Interviewer: What chemical problem does this site pose for a binder?

Designer: The target is a BetR domain protein from Occultella. The site combines a helical face rich in alanine and threonine with a neighbouring loop, so our nanobody has to fit small side chains closely while satisfying exposed polar groups. Nothing here has been made or assayed: the structures and outcomes are all computed.

Interviewer: The target sequence is: MDEDSEARAVDATVTATVRGLAHSRRVTSASLAQLCGIGTSQMTARLNGRASWKLREVVLLARYFQVSLDDLVSGNVSLAPRPKR

The starting nanobody is: DVQLVESGGGLVQAGGSLRVSCAASGRTSSIFAMGWFRQAPGKEREFVAAIIFIIDFTYYADSVKGRFTISRDSAKNTVYLQMNSLKPEDTAVYYCAATGDNRIRFPYGGENYNYWGQGTQVTVSS

Co-folded model of the target and the binder:
């Protein structure tokens, strides 16, 4: 896998992870947009894979969801059936 | 346990289309994601496409993006790979894979899949 393909795979993994966390914790895309300080259309573009995530957005989402940056970008996040925290 | 059975492979002309299916049976309620891999003679197995069930998220290898579509029939525990605009380079044995691991980290890592089908041959002639 070349370096550009790896970057695209990481970006897609962030998208899947954010969508998975939002799904399991019942967080709306509007709330995600507000958390990241971007417009709802901009957040929709990220969630649909039409635009890449910015590092600032990833940091804010990791903080909000209380996961490490490494886990967020690698998708090493358990979604269901629970969390016990 | 989970058993996976692929079907729908065959011979098709370049530019043509083919749909392969993967039916899951057994403890299918534990399946979190399914994917397709392929292996051409003399080459390593490579990722083709995956779907994560609970978020209906799909991901594709760059070599097939725009030509292949993975989809799921949730009522039948079956995933499909619709392959359009086929090229001779798509010739391979196509394997279905599944995992019950509820982590996202999948689309491209074969080591993250616990269950594998027997494979179905797809041959694209010029």
């Amino acid at each position: 896998m070349d370096e550009d393909s790896e970057a695209r795979a990481v970006d897609a993994t962030v998208t899947a992870t954010v969508r998975g966390l939002a799904h399991s914790r019942r967080v709306t895309s509007a709330s995600l947009a507000q958390l990241c300080g971007i417009g709802t259309s901009q957040m929709t573009a990220r969630l649909n894979g039409r635009a890449s995530w910015k590092l600032r957005e990833v940091v804010l989402l990791a903080r909000y969801f209380q996961v490490s940056l490494d886990d967020l970008v690698s998708g090493n996040v358990s979604l269901a059936p629970r969390p016990k925290r | 346990d989970v058993q996976l059975v692929e079907s729908g492979g065959g011979l098709v002309q370049a530019g043509g289309s083919l749909r392969v299916s993967c039916a899951a049976s057994g403890r299918t309620s534990s399946i979190f994601a399914m994917g397709w891999f392929r292996q051409a003679p003399g080459k390593e197995r490579e990722f083709v496409a995956a779907i994560i069930f609970i978020i209906d998220f799909t991901y594709y290898a760059d070599s097939v993006k725009g030509r292949f579509t993975i989809s799921r029939d949730s009522a039948k525990n079956t995933v499909y790979l619709q392959m359009n605009s086929l090229k001779p380079e798509d010739t391979a044995v196509y394997y279905c894979a599944a995992t019950g691991d509820n982590r996202i980290r999948f689309p491209y890592g074969g080591e993250n899949y616990n269950y594998w089908g027997q494979g179905t041959q797809v041959t694209v002639s010029s």

How do they meet?

Designer: Numbering runs sequentially along each chain, with no antibody scheme. The binder's CDR2 lies along the target helix from A9 to H23, and CDR3 reaches both that helix and the stretch from G75 to L79. Framework residue D62 hydrogen-bonds to the target's S5 and forms a salt bridge with R8. Changes are always in the binder, and the residues they touch are the target's. Each step is compared with the incumbent, the best design so far.

Interviewer: The first step is D56Y+I104L+Y108W. What do those residues touch?

Designer: D56 grazes R19, and Y108 rests on M1 and A9. I104 sits among A16, T17, G75 and L79, with a backbone hydrogen bond to G75. The variant ranks worse. It has no reliable placement, so contacts cannot tell us which change is responsible.

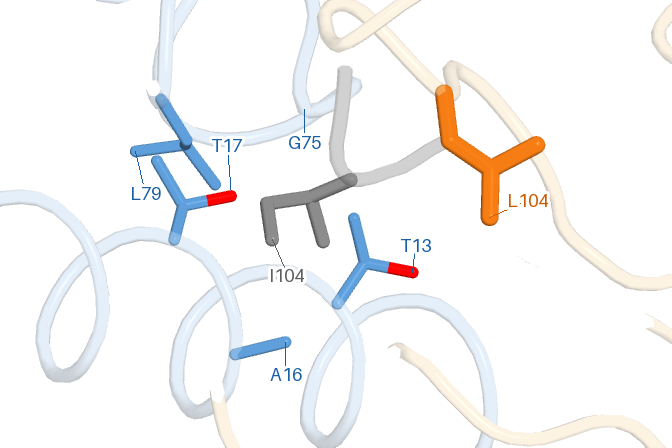
I104L beside target residues T13, A16, T17, G75 and L79, with the old side chain gray, the new one orange and the target blue. Here and below, any dashes link polar atoms that lie close in one sampled model; the text goes by what most predictions agree on, which may be fewer bonds.

Interviewer: What about F57I alone?

Designer: F57, in CDR2, covers A12, T15 and A16. The modelled interface deteriorates, and the binder finds no convincing pose. Isoleucine is shorter and branches near the backbone, so it may fail to spread across these small residues.

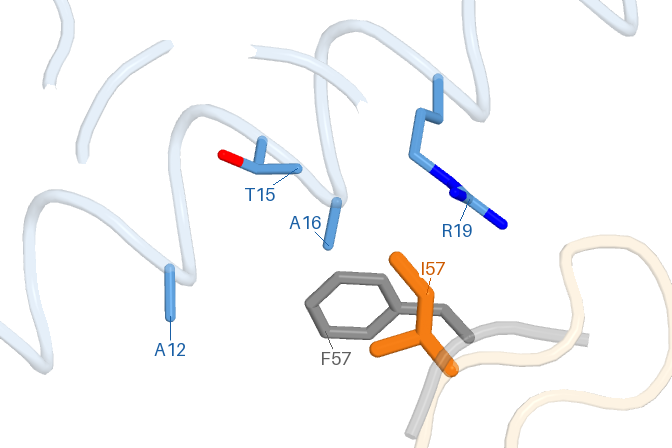
F57I with target residues A12, T15, A16 and R19.

Interviewer: And I31T, in CDR1?

Designer: I31 has no lasting contact with the target. The design ranks better and becomes the incumbent. T31 makes no lasting contact either, so the contacts leave the gain unexplained.

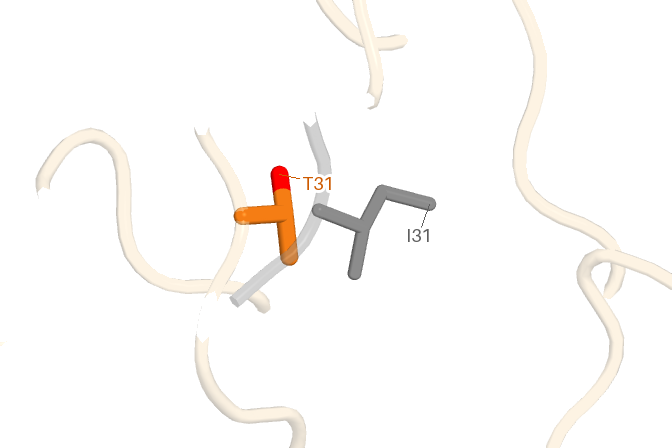
I31T, with no target residue near enough to draw.

Interviewer: How does F57M+N102A fare?

Designer: In this incumbent F57 touches A12, T15, A16 and R19. N102 hydrogen-bonds to S78 and pairs its backbone with that of L79. The variant is far less likely to bind, by the model, and has no dependable pose. Alanine cannot make a side-chain hydrogen bond, which may matter, but the changes are not separated.

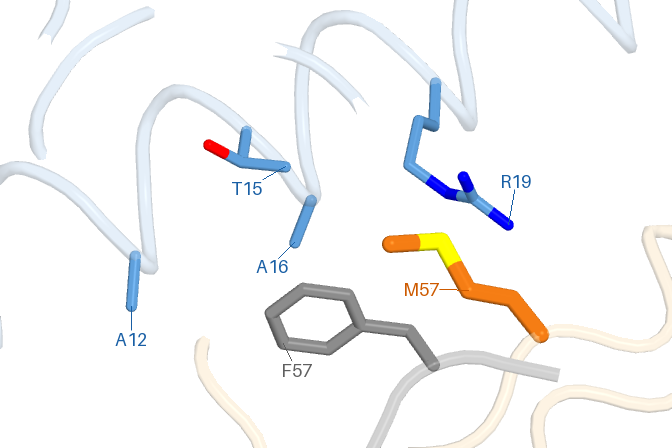
F57M with target residues A12, T15, A16 and R19.

Interviewer: Next is R105L+P107F, both in CDR3.

Designer: R105 bonds to G75 backbone to backbone, while P107 makes no consistent contact. The modelled interface improves, and both changes carry forward. L105 keeps the backbone bond and touches N76, and F107 lies on A12 and T13. A flat ring plausibly suits the methyl groups there, though either change could contribute.

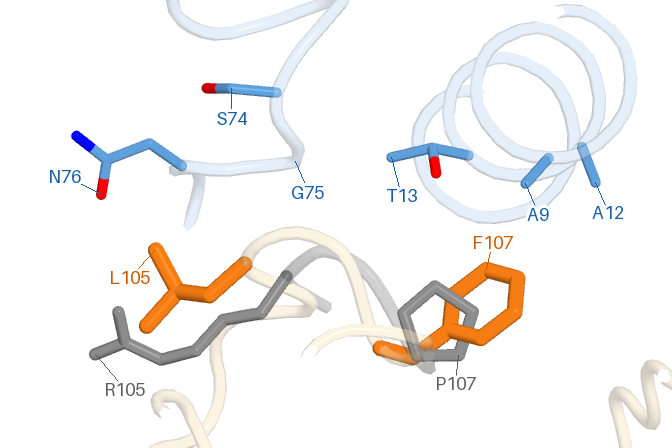
R105L and P107F with target residues A9, A12, T13, S74, G75 and N76.

Interviewer: What happens with N102D+F106D?

Designer: N102 engages S78 and L79. F106 nestles against T13, V73 and S74, with a backbone bond to S74. This pair ranks far worse, and the binder cannot be placed with confidence. Aspartate lacks asparagine's side-chain donor, and at 106 it would put a charge against a largely nonpolar patch. Either could be costly.

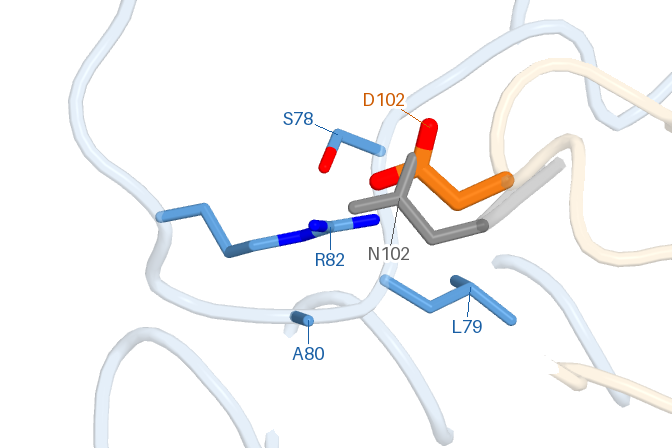
N102D laid onto the earlier design's pose, with target residues S78, L79, A80 and R82.

Interviewer: Take I54L+Y59H+R103Y.

Designer: I54 touches H23. Y59 covers A9 and A12 and hydrogen-bonds to the A9 backbone, while R103 bonds to N76 and leans on N76 and V77. The result ranks worse. L54 still meets H23, and Y103 spans N76, V77 and S78 without the hydrogen bond. H59 retains only A12, and N102 loses its bond to S78. Histidine's shorter reach is one plausible cause.

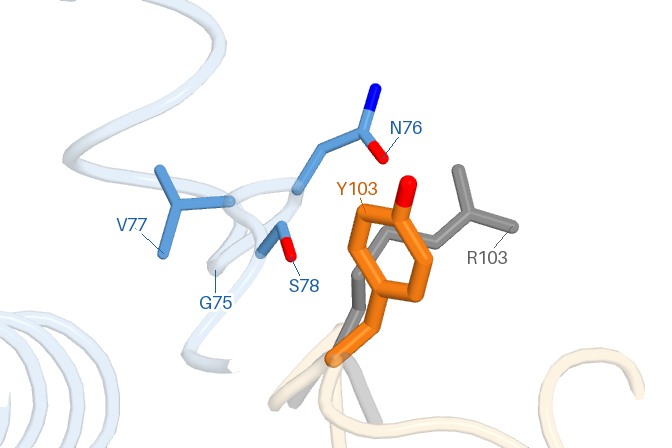
R103Y with target residues G75, N76, V77 and S78.

Interviewer: And I104L+F106D?

Designer: I104 contacts A16, G75 and L79, and F106 contacts T13, V73 and S74, each with its backbone bond. The modelled interface deteriorates sharply, leaving no trustworthy pose. Both designs containing D106 behave this way, which suggests that charge is unwelcome there, although L104 may share the blame.

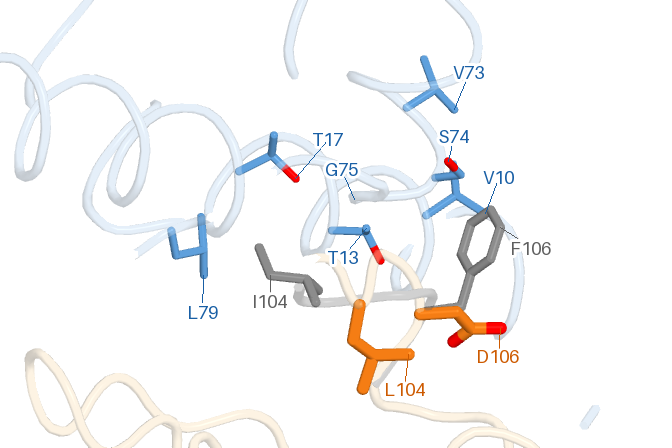
I104L and F106D laid onto the earlier design's pose, with target residues V10, T13, T17, V73, S74, G75 and L79.

Interviewer: What does F32A+G109L do?

Designer: F32, in CDR1, rests against L79, and G109 has no persistent contact. The design is more likely to bind, by the model, so both changes join the incumbent. Neither new residue holds a contact with the target. The F32 contact seems dispensable, but the contacts do not explain the improvement.

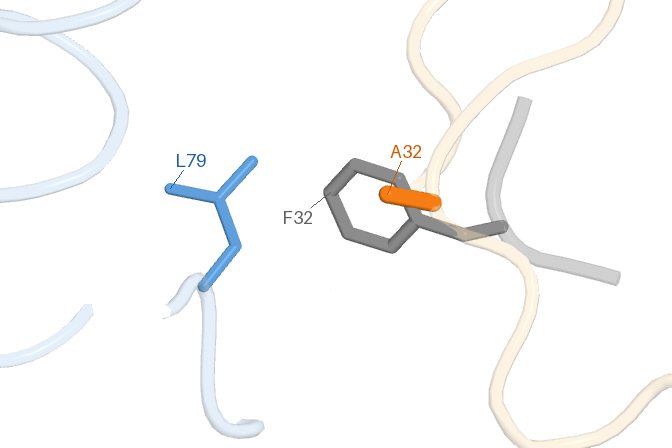
F32A with target residue L79.

Interviewer: Then comes I54N+I104Y.

Designer: I54 now touches H23 and L79, and I104 still sits between the helix and the loop at A16, G75 and L79. This variant ranks worse. New hydrogen bonds appear, from N54 to the L79 backbone, from Y104 to T17 and from R103 to the N76 backbone. However, the binder's 104 and 105 both lose their backbone bonds to G75. The larger ring may displace CDR3, at a cost the added bonds do not repay.

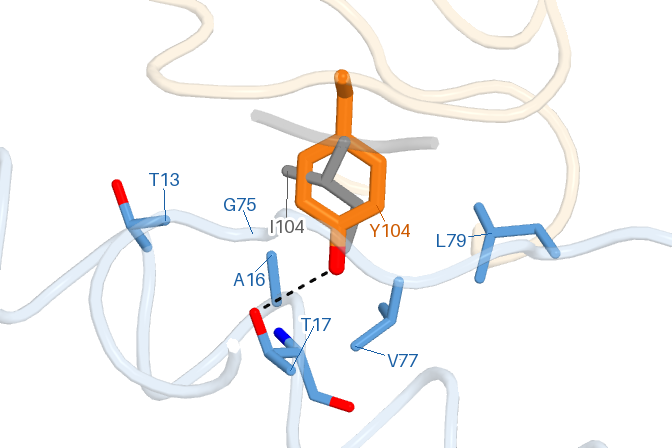
I104Y with target residues T13, A16, T17, G75, V77 and L79.

Interviewer: How about F57W by itself?

Designer: F57 lies over A12, T15 and A16. With tryptophan, the modelled interface deteriorates. W57 keeps T15 but leaves both alanines for R19 and N48, and I54 loses L79. The indole is probably too large to settle in the same place.

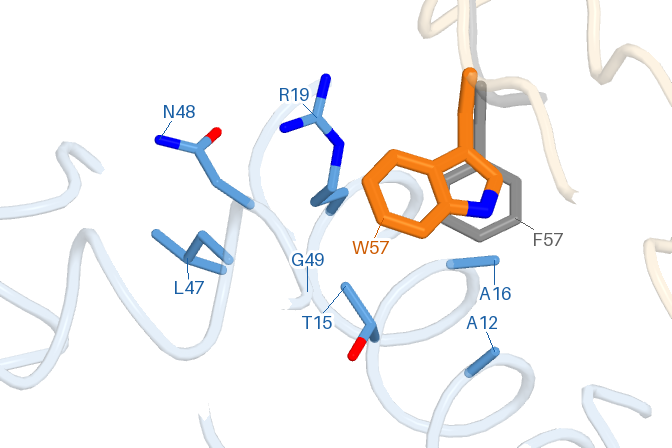
F57W with target residues A12, T15, A16, R19, L47, N48 and G49.

Interviewer: What of D56V+F107Y+Y108F?

Designer: D56 only brushes R19, F107 covers A12 and T13, and Y108 meets M1 and A9. The combination ranks far worse. V56 remains marginal, Y107 loses A12, and F108 loses M1. Adding a hydroxyl to one ring and removing it from the next may disturb their fit, though the valine cannot be excluded.

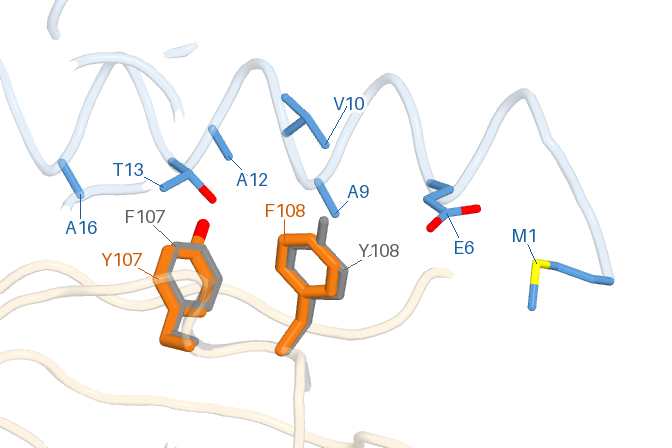
Y108F and F107Y with target residues M1, E6, A9, V10, A12, T13 and A16.

Interviewer: Consider I55V+R103V+L105M.

Designer: I55 touches A16, R19 and H23, and its backbone bonds to R19. R103 engages N76 and V77, and L105 engages G75 and N76. The design is less likely to bind, by the model. M105 preserves the leucine's contacts, but V55 loses A16 and V103 loses N76. N102 also lets go of S78, and I104 of L79. The valines may simply be too short.

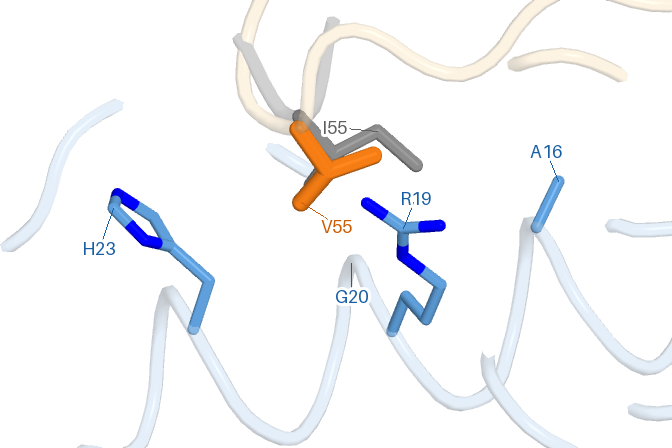
I55V with target residues A16, R19, G20 and H23.

Interviewer: And F57M+R103Y+L105R?

Designer: F57 covers A12, T15 and A16, R103 bonds to N76 and touches V77, and L105 bonds to G75 and touches N76. This design ranks better, and the whole set enters the incumbent. M57 covers the same residues, presumably because its flexible chain can follow the helix. Y103 spans N76, V77 and S78, and the restored R105 keeps the backbone bond. Some packing is lost: I54 on L79, I55 on H23 and N102 on S78. No single change can take the credit, but the earlier setbacks involving M57 and Y103 may owe more to their companions.

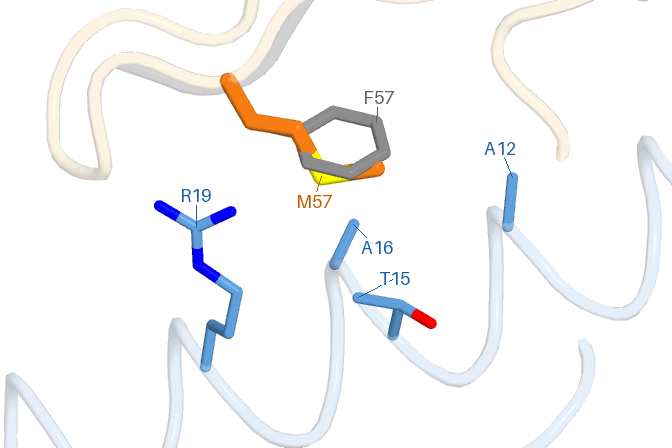
F57M with target residues A12, T15, A16 and R19.

Interviewer: Where does Y59A+F106N lead?

Designer: Y59 holds A9 and A12, including its bond to the A9 backbone. F106 now fits among V10, T13, V73 and S74. The modelled interface deteriorates greatly. A59 loses contact, and N106 keeps only the backbone bond to S74. I54 and I104 gain contacts, but D62 loses its bond to S5, F107 loses T13, and Y108 loses E6. Removing both rings probably loosens the hold on the helix.

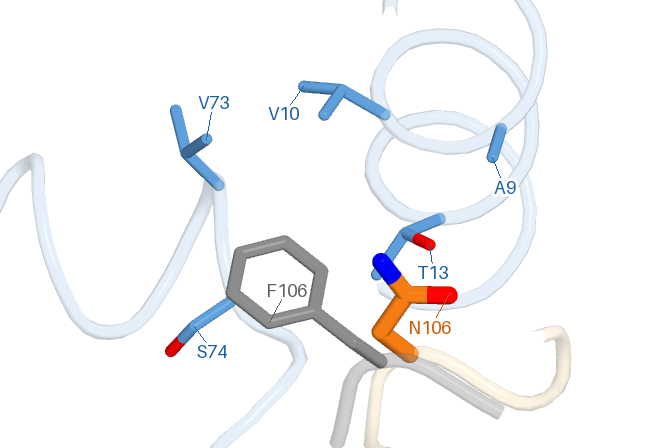
F106N with target residues A9, V10, T13, V73 and S74.

Interviewer: What about R105L+F106L?

Designer: R105 supplies its backbone bond to G75, and F106 occupies that same patch. The variant ranks far worse. L105 keeps its bond and adds N76, but L106 reaches only T13 and S74, and I104 loses its bond to G75. Since an earlier incumbent carries L105, suspicion falls on 106, where hydrophobicity without the ring's reach appears insufficient.

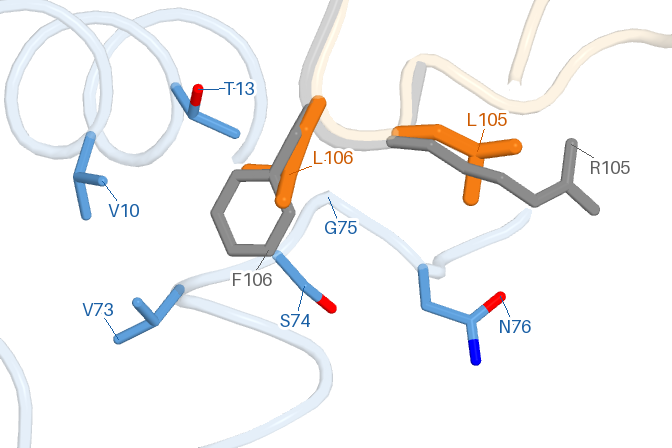
F106L and R105L with target residues V10, T13, V73, S74, G75 and N76.

Interviewer: Next, I52E+I104R.

Designer: I52 skims A16, while I104 lies against A16 and L79 and bonds to G75. This design is much less likely to bind, by the model, and no credible pose emerges. Both changes bring charge to nonpolar surroundings, where shedding water would probably be expensive.

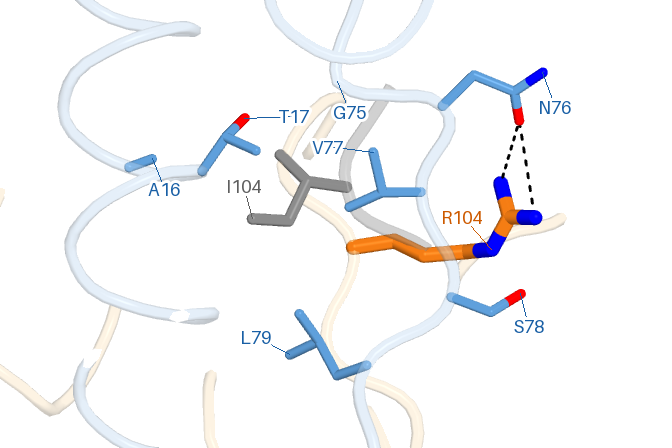
I104R with target residues A16, T17, G75, N76, V77, S78 and L79.

Interviewer: How does Y59N+I104T compare?

Designer: Y59 engages A9 and A12, and I104 engages A16, G75 and L79. The pair ranks far worse. N59 hardly reaches A12, and T104 keeps only L79. I54 and M57 gain some packing, but N102 loses its S78 bond, F106 loses V10, and Y108 loses E6. The binder's K65 also approaches the like-charged R8 of the target. The smaller, more polar side chains seem to let the binder shift.

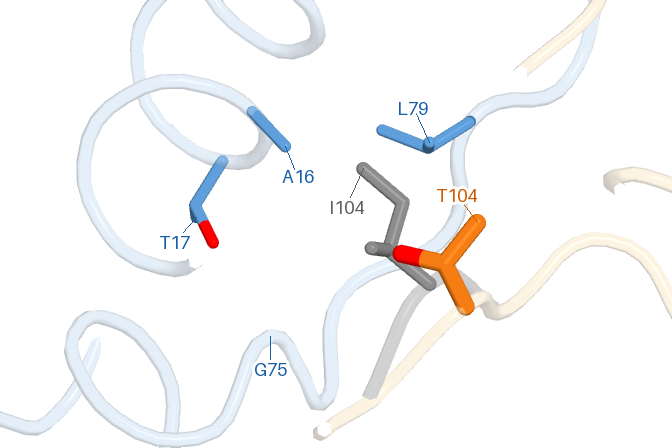
I104T with target residues A16, T17, G75 and L79.

Interviewer: And M57L+I104L?

Designer: M57 covers A12, T15 and A16, and I104 has the same partners as before. The modelled interface deteriorates. L104 keeps those partners, and I54 regains L79, but L57 leaves A12 and T15 to lie on A16 and R19. That lost coverage is the more visible explanation, though a subtler cost at 104 remains possible.

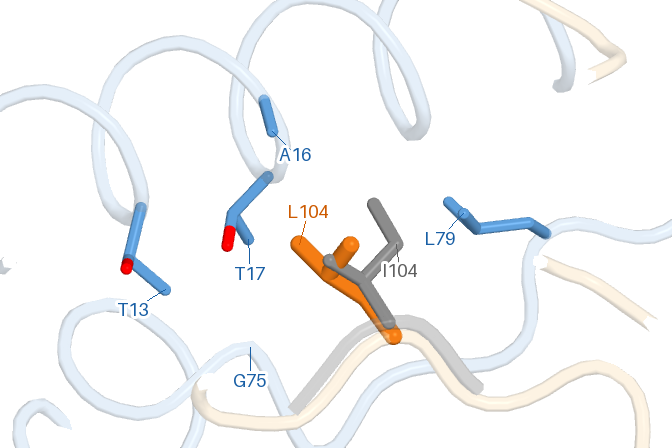
I104L with target residues T13, A16, T17, G75 and L79.

Interviewer: Which design is best overall?

Designer: The one carrying I31T+F32A+F57M+R103Y+P107F+G109L, with position 105 back at arginine. It ranks far better than the start, and its predicted interface is confident.

Its sequence is: DVQLVESGGGLVQAGGSLRVSCAASGRTSSTAAMGWFRQAPGKEREFVAAIIFIIDMTYYADSVKGRFTISRDSAKNTVYLQMNSLKPEDTAVYYCAATGDNYIRFFYLGENYNYWGQGTQVTVSS

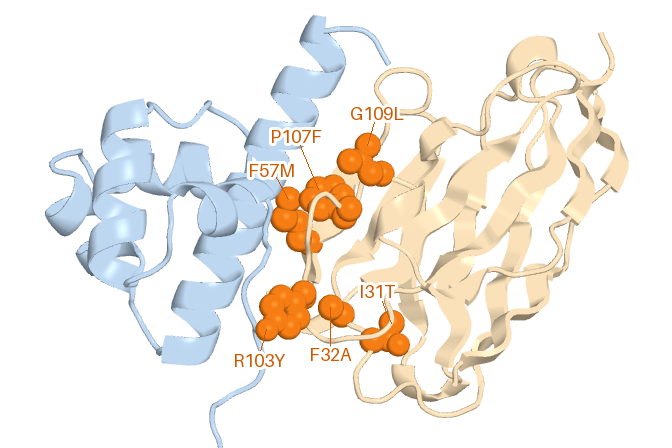
The final complex, with the target pale blue, the binder pale orange and side chains that differ from the start as orange spheres.

Interviewer: So what does this target want from a binder?

Designer: The predictions favor a CDR3 whose backbone pairs with the target's S74, G75 and L79, supported by closely fitting side chains. That means isoleucine at 104 between A16 and L79, phenylalanine at 106 against V10, T13 and V73, and asparagine at 102 bonding to S78. Phenylalanine at 107 and tyrosine at 108 cover the helix, and tyrosine at 103 lies along the loop. Position 105 contributes mainly backbone and accepts arginine or leucine.

Along the helix, they favor isoleucines at 54 and 55, methionine or phenylalanine at 57 over A12, T15 and A16, tyrosine at 59 reaching A9, and aspartate at 62 facing R8.

They disfavor branched or oversized side chains at 57, shorter ones at 59, charged or polar ones at 104 and 106, and even leucine at 106. Most of those changes come in combinations, so their individual costs remain inferences. Above all, avoid trading a close nonpolar fit and backbone pairing for extra side-chain hydrogen bonds.